Engineer: The target is a beta/gamma crystallin 'Greek key' domain-containing protein from Aspergillus.

Target sequence: MRLALSFAASALLVTLTAAAPQAQPAPKVTIYNKGEYKGEQVTFAAKGECKSIAPRIESISIPGKSDVWCQVFNNRECQGEGGRVIVDSVAQFSVEEVYPAVICNVFRD

Starting nanobody sequence: QVQLQESGGGLVQPGGSLRLSCAASGSFSGLFFAGWYRQPPGKQREWVATIAGQDVERYADSVKGRFAISRDNAKNTVYLQMNDLKPEDTAVYYCNARKNNKESWGQGTQVTVSS

Modelled complex:
């Protein structure tokens, strides 16, 4: 009595061929508490999250030719109206520019 | 919560111009980010232009030199000036704004470029 087990119906429905294009990873930004990209640092993706460093940001590194913008804040909670918009790295904020925090995003999102 | 209302869409011939407006309500002063997106018939929504802060502007390659984004903070309004319009610019145009970790989208305005 030979019955071949014949339902290798491998209906591999790989629905993982996603219909939607995968978003590229957001570029990374680094903030520093000393000028010239020195001191303590925080590296994060430009995804609109409030990021801070004590006592203030003294330099910020933004990838060259990136689609990134950042806005600095005079409080650690990124509340209220922000300061200037940054689209390029800043090697040294002036002594009058006391920004402990930043929000960064990409232009096309 | 911020609410956005687009206006200025319509039917225009190729080579024509339109100006879209996006009026914000709910104390949207100090816009950090505002942009225009469009959804052509049967296609995914695509980015068109962005203004960040007061005057940092970026454009999709397909609209550079033809479209200009601007803002009027006194009116809480963002504009998209569209010149030299082409049939491929036919889409529903949406404005988008972000402030304080909040994002808002308008309901869209139809732009149709056809002879």
């Amino acid at each position: 009595m030979r019955l071949a087990l014949s339902f290798a119906a491998s209906a591999l429905l790989v629905t993982l061929t996603a219909a939607a294009p995968q978003a590229q990873p957001a570029p990374k930004v680094t903030i520093y508490n000393k000028g010239e990209y020195k001191g303590e640092q925080v590296t994060f993706a430009a995804k609109g999250e409030c990021k801070s460093i004590a006592p203030r940001i003294e330099s910020i590194s933004i990838p060259g030719k990136s689609d990134v913008w950042c806005q600095v804040f005079n409080n650690r909670e990124c509340q209220g109206e922000g300061g200037r918009v940054i689209v390029d790295s800043v090697a040294q904020f002036s002594v009058e520019e006391v920004y402990p925090a930043v929000i960064c995003n990409v232009f096309r999102d | 919560q911020v609410q956005l209302q687009e206006s200025g869409g319509g039917l225009v011939q190729p080579g024509g111009s339109l100006r879209l407006s996006c009026a914000a309500s709910g104390s949207f002063s100090g816009l950090f980010f505002a942009g225009w997106y469009r959804q052509p018939p049967g296609k995914q929504r695509e980015w068109v232009a962005t203004i960040a802060g007061q005057d940092v502007e970026r454009y999709a390659d397909s609209v550079k030199g033809r479209f200009a984004i601007s803002r009027d903070n006194a009116k809480n309004t963002v504009y998209l000036q569209m010149n030299d319009l082409k049939p491929e610019d036919t889409a529903v145009y949406y404005c988008n704004a972000r402030k304080n970790n909040k994002e808002s989208w308008g309901q869209g305005t139809q732009v149709t470029v056809s002879s």

Analyst: All structures and binding outcomes here are predicted, not measured.

Engineer: Numbering sequentially along each chain, the binder takes F to M at position 32, G to R at position 53 and R to T at position 98. Is that affinity-enhancing, affinity-reducing or neutral?

Analyst: Predicted to be affinity-reducing. In the starting design, our template, binder F32 in CDR1 rests on target F73 and E81, G53 in CDR2 grazes target V85, and R98 in CDR3 forms a salt bridge with target D109. The variant has no reliable placement, so the cause is unclear.

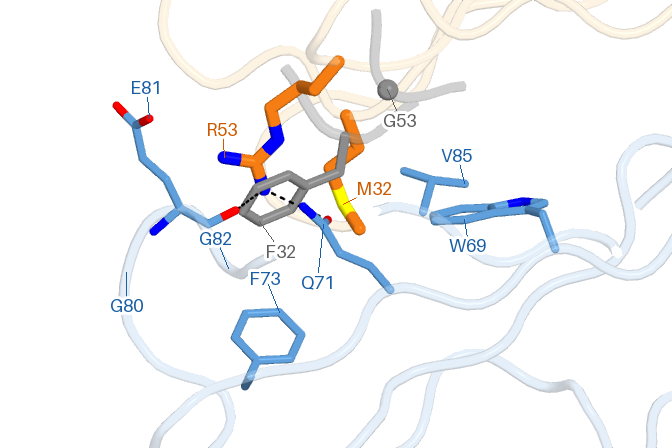
Binder F to M at position 32 and G to R at position 53, old side chains gray and new orange, with target F73, E81 and V85 in blue. Each close-up shows one of several predicted models, with close polar atoms joined by dashes; the discussion ignores those that don't recur across predictions.

Engineer: Do F to A at position 32, A to V at position 52 and V to I at position 56 improve or worsen binding?

Analyst: Neither; the prediction looks neutral, so the template stays. The binder shifts, with A32 meeting target W69, and V52 and I56 reaching target V85. Binder Y37 and W47 gain contacts while R98 loses its salt bridge, so gains may offset losses.

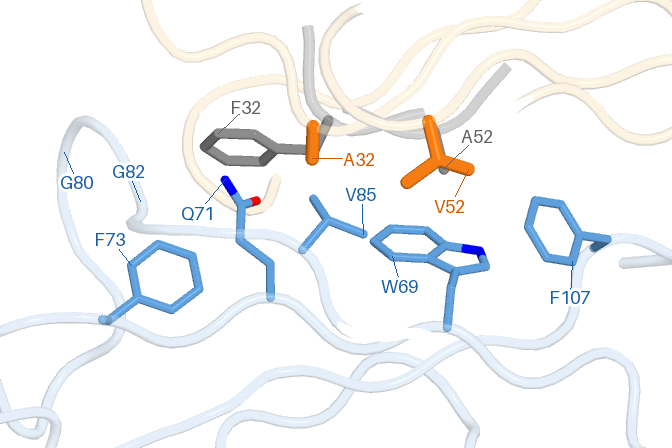
Binder A to V at position 52 and F to A at position 32, with target W69, F73, V85 and F107.

Engineer: In the model, do T to D at position 50, N to D at position 100 and N to S at position 101 tighten or loosen the complex?

Analyst: They loosen the modelled complex, leaving no trustworthy pose. Binder T50 packed against target F107 and hydrogen-bonded to its backbone, while binder N100 and N101 only brushed the target. Burying a charge beside that ring could be costly, though no mutation is isolated.

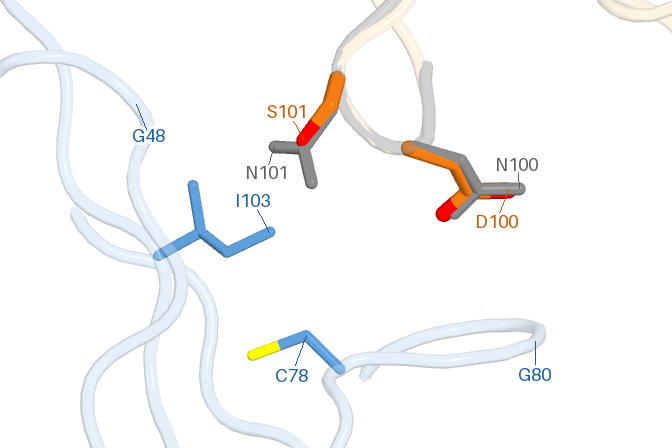
Binder N to S at position 101 and N to D at position 100, overlaid on the template's pose, with target G48, C78, G80 and I103.

Engineer: Does F to E at position 33 leave binding better or worse than the template's?

Analyst: Neither; predicted binding is about equal. Binder F33 lay against target W69 and F107. In a shifted pose, E33 keeps the W69 contact and pairs with target R108. However, binder R98 loses its salt bridge and nears that same positive residue, perhaps cancelling the gain.

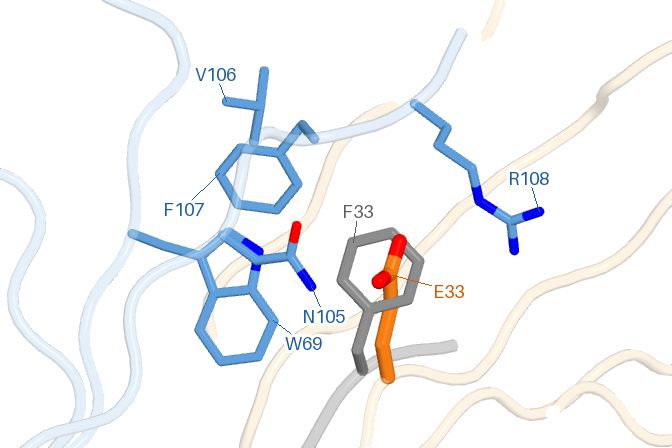
Binder F to E at position 33, with target W69, F107 and R108.

Engineer: Up, down or flat: binding after F to W at position 33 and G to K at position 53?

Analyst: Down, by prediction, with no dependable pose. Both mutations add bulk where the template meets target W69, F107 and V85, so crowding is plausible.

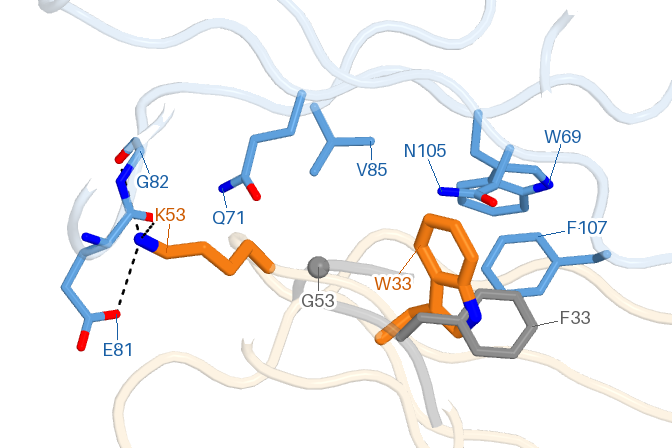
Binder F to W at position 33 and G to K at position 53, with target W69, V85 and F107.

Engineer: Rate G to M at position 53 with R to V at position 58: helps, hurts or neutral?

Analyst: Hurts predicted binding, and the pose is uncertain. Binder R58 leaned on target F107, which a short valine may not reach, and methionine may not fit where glycine did.

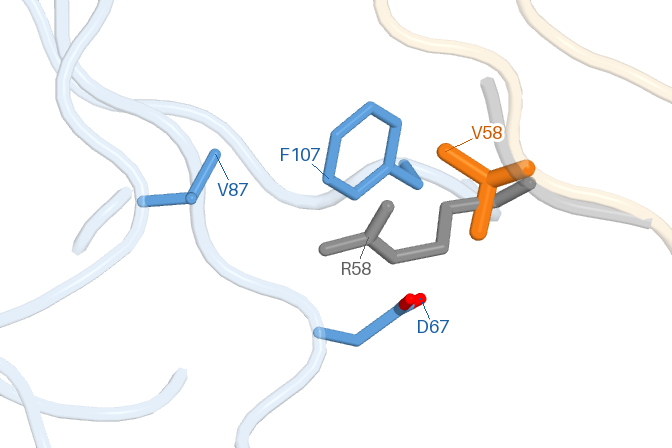
Binder R to V at position 58, overlaid on the template's pose, with target D67, V87 and F107.

Engineer: Classify the variant with F to D at position 32, F to Y at position 33 and G to L at position 53.

Analyst: Computed to be affinity-reducing, again without a credible pose. Aspartate puts a charge where a ring met target F73. Every variant replacing binder G53 has also fared worse, though always alongside other mutations.

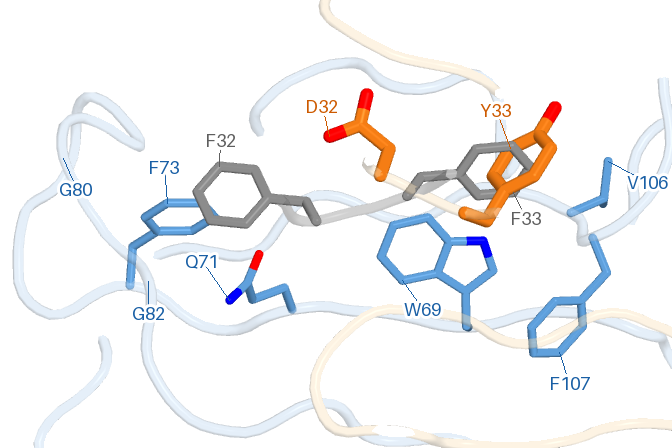
Binder F to D at position 32 and F to Y at position 33, with target W69, F73 and F107.

Engineer: Does F to A at position 33 with K to R at position 99 improve or worsen binding?

Analyst: It greatly improves predicted binding, and this becomes the template. Binder A33 still touches target W69 but gives up F107, and binder R98 gains hydrogen bonds to the backbone of target V106 and F107. Removing the ring may let the arginine reach in. Binder position 99 has no steady contact before or after, but its contribution can't be separated.

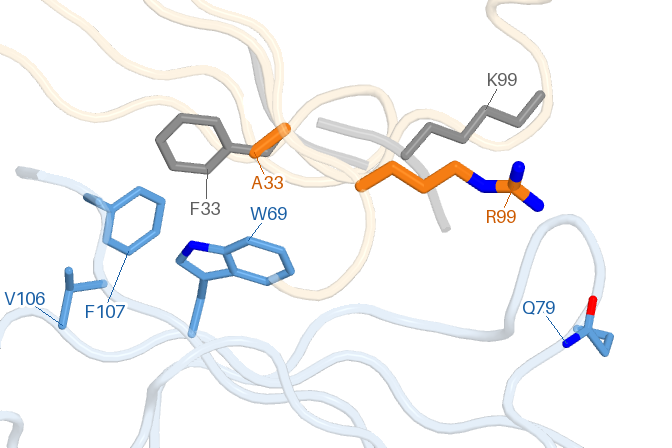
Binder F to A at position 33 and K to R at position 99, with target W69, Q79, V106 and F107.

Engineer: Does A to V at position 52, alone, tighten or loosen the complex?

Analyst: It tightens the modelled complex and joins the template. Binder V52 keeps alanine's contacts with target W69 and F107 and adds V85, probably filling this hydrophobic patch more completely.

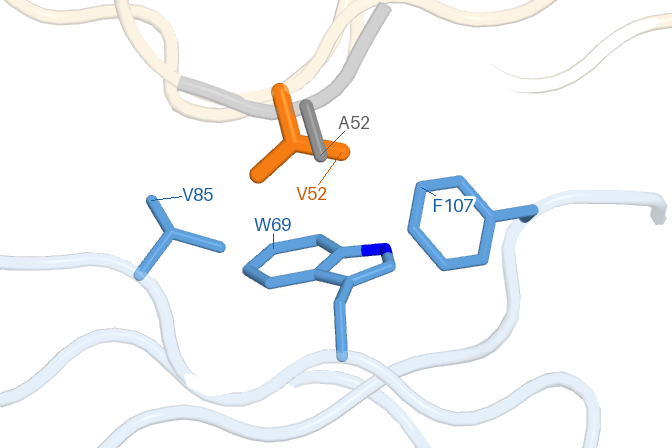
Binder A to V at position 52, with target W69, V85 and F107.

Engineer: Tell me whether R to I at position 98 leaves binding better or worse.

Analyst: Far worse in the prediction, with no convincing placement. Binder R98 donated hydrogen bonds to the backbone of target V106 and F107, which an isoleucine side chain cannot do.

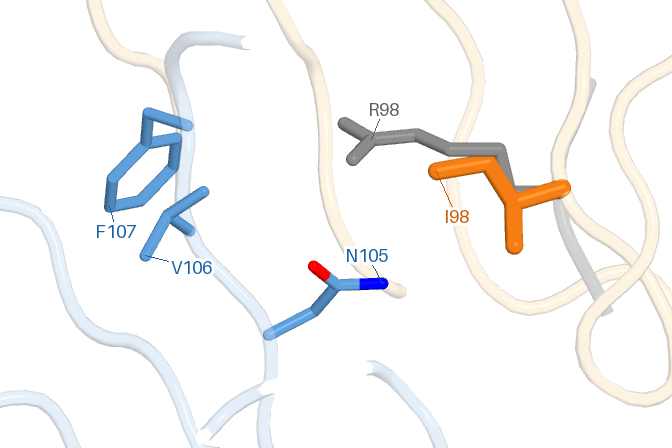
Binder R to I at position 98, with target N105, V106 and F107.

Engineer: Up, down or flat after F to V at position 32?

Analyst: Predicted binding goes down. In this template, binder F32 spans target W69, F73 and I103, whereas valine meets W69 and Q71. The pose shifts and binder R98 loses its bonds to the target backbone, suggesting that the ring helps seat the binder.

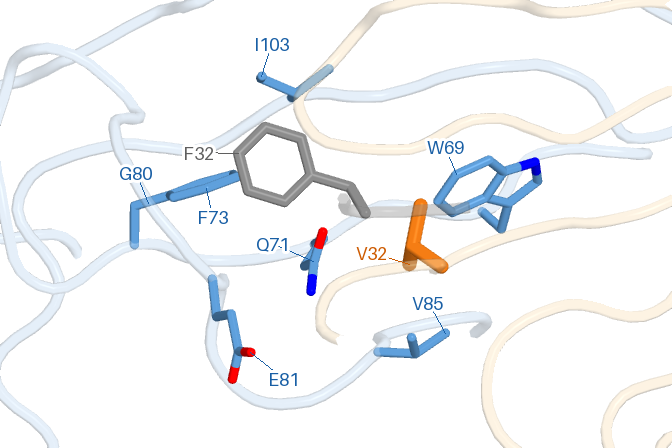
Binder F to V at position 32, with target W69, Q71, F73 and I103.

Engineer: Rate V to L at position 52: helps, hurts or neutral?

Analyst: Hurts expected binding badly. Leucine retains target W69 and F107 but loses V85. Binder Y37 and R98 lose hydrogen bonds to the backbone of target D109 and V106, respectively, and binder V56 leaves target F107. The longer side chain may wedge the surfaces apart.

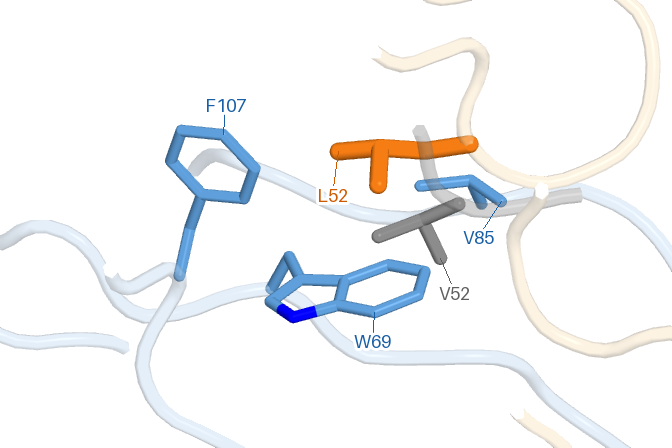
Binder V to L at position 52, with target W69, V85 and F107.

Engineer: Classify the variant with V to I at position 56, E to I at position 57 and N to T at position 101.

Analyst: Predicted to be affinity-enhancing, so all three enter the template. Binder I56 covers target V85 and F107 as valine did, and position 57 still has no lasting contact. Binder T101 trades target G48 for I103. Binder F32 moves from target F73 and I103 to Q71 and V85, and binder R98 now hydrogen-bonds to target N105. The benefit can't be assigned to one mutation.

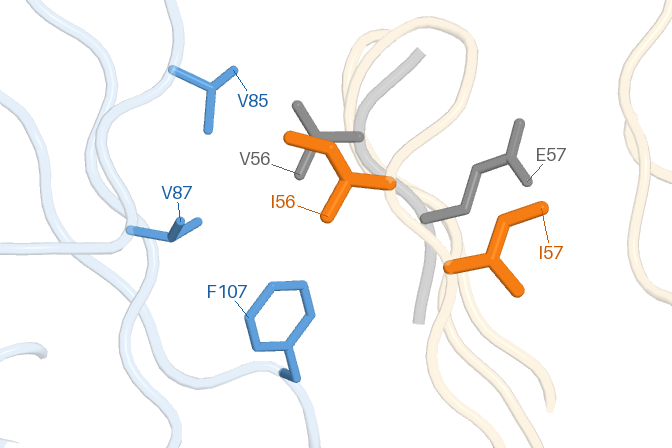
Binder V to I at position 56 and E to I at position 57, with target V85, V87 and F107.

Engineer: Do F to W at position 32 and R to K at position 98 improve or worsen binding?

Analyst: They worsen predicted binding. Tryptophan loses phenylalanine's hold on target W69, Q71 and V85. Lysine swaps the hydrogen bond with target N105 for a salt bridge with D109, apparently too little compensation.

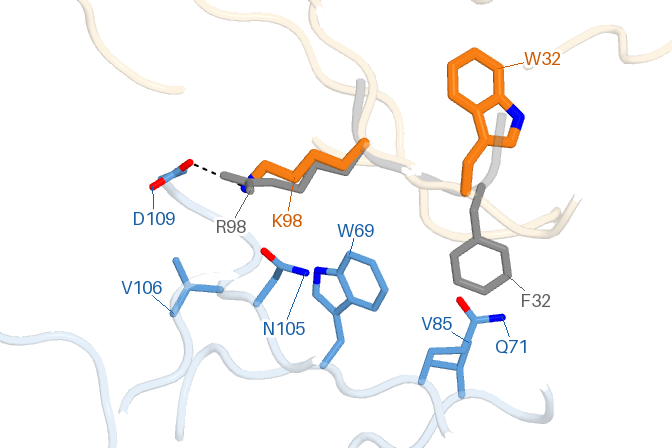
Binder R to K at position 98 and F to W at position 32, with target W69, Q71, N105 and D109.

Engineer: On this template, does R to I at position 98 tighten or loosen the complex?

Analyst: It loosens the modelled complex sharply. Arginine both packed against target N105 and hydrogen-bonded to it, while isoleucine merely skims target W69 and N105. It seems to lack the necessary reach and polar tip.

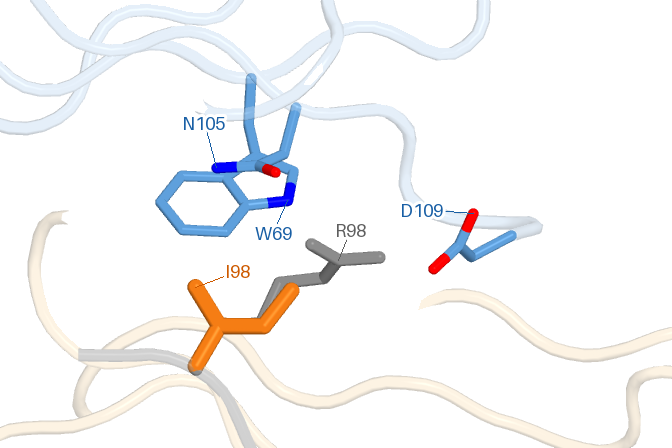
Binder R to I at position 98, with target W69, N105 and D109.

Engineer: Do F to E at position 32 and E to K at position 103 leave binding better or worse?

Analyst: Worse, as computed. Binder E32 keeps target W69 and Q71 but loses V85. Binder K103 forms a salt bridge with target D109, which glutamate hardly reached. Putting a charge on a largely hydrophobic patch may outweigh that gain.

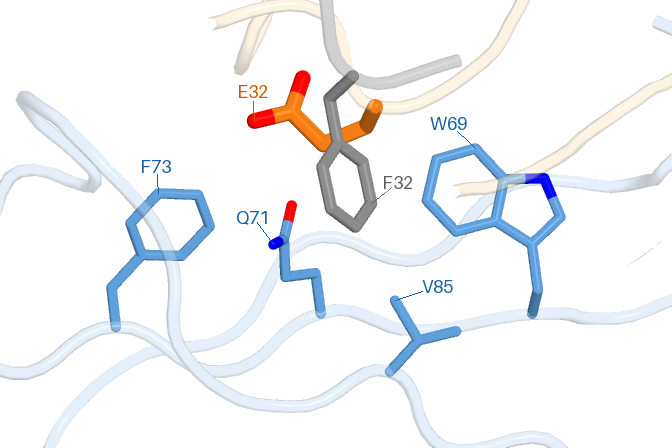
Binder F to E at position 32, with target W69, Q71, F73 and V85.

Engineer: Which design is best overall?

Analyst: The current template, predicted to bind far better than the start. It carries A33, V52, I56, I57, R99 and T101.

Final sequence: QVQLQESGGGLVQPGGSLRLSCAASGSFSGLFAAGWYRQPPGKQREWVATIVGQDIIRYADSVKGRFAISRDNAKNTVYLQMNDLKPEDTAVYYCNARRNTKESWGQGTQVTVSS

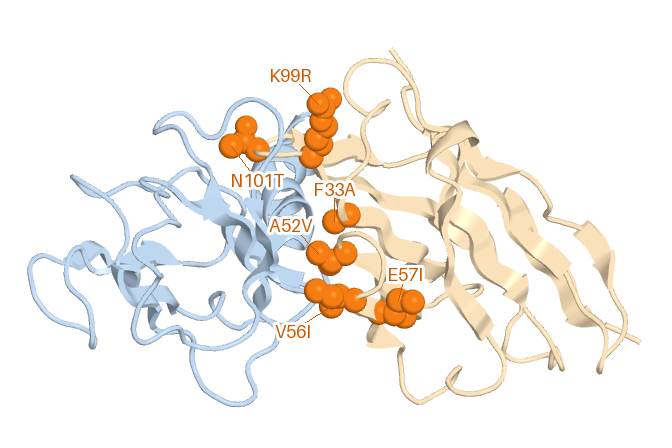
The whole final complex, target pale blue and binder pale orange, with side chains that differ from the start as orange spheres.

Engineer: What does this target want from a binder?

Analyst: The predictions favor closely fitted hydrophobic side chains over target W69, V85 and F107. On the binder, that means phenylalanine at 32 and valine at 52, with alanine at 33 and isoleucine at 56 supported only in combinations. They strongly favor arginine at 98, hydrogen-bonding to target N105 or the nearby backbone. Around these, binder Y37, T50 and N100 bond to the target backbone, while W47, R58 and T101 add packing.

They disfavor leucine at binder position 52, isoleucine at 98 and valine at 32. Less certainly, they argue against replacing G53 or placing acids at 32 or 50. No variant that gains a salt bridge improves predicted binding, so fit and hydrogen bonding look like the better priorities.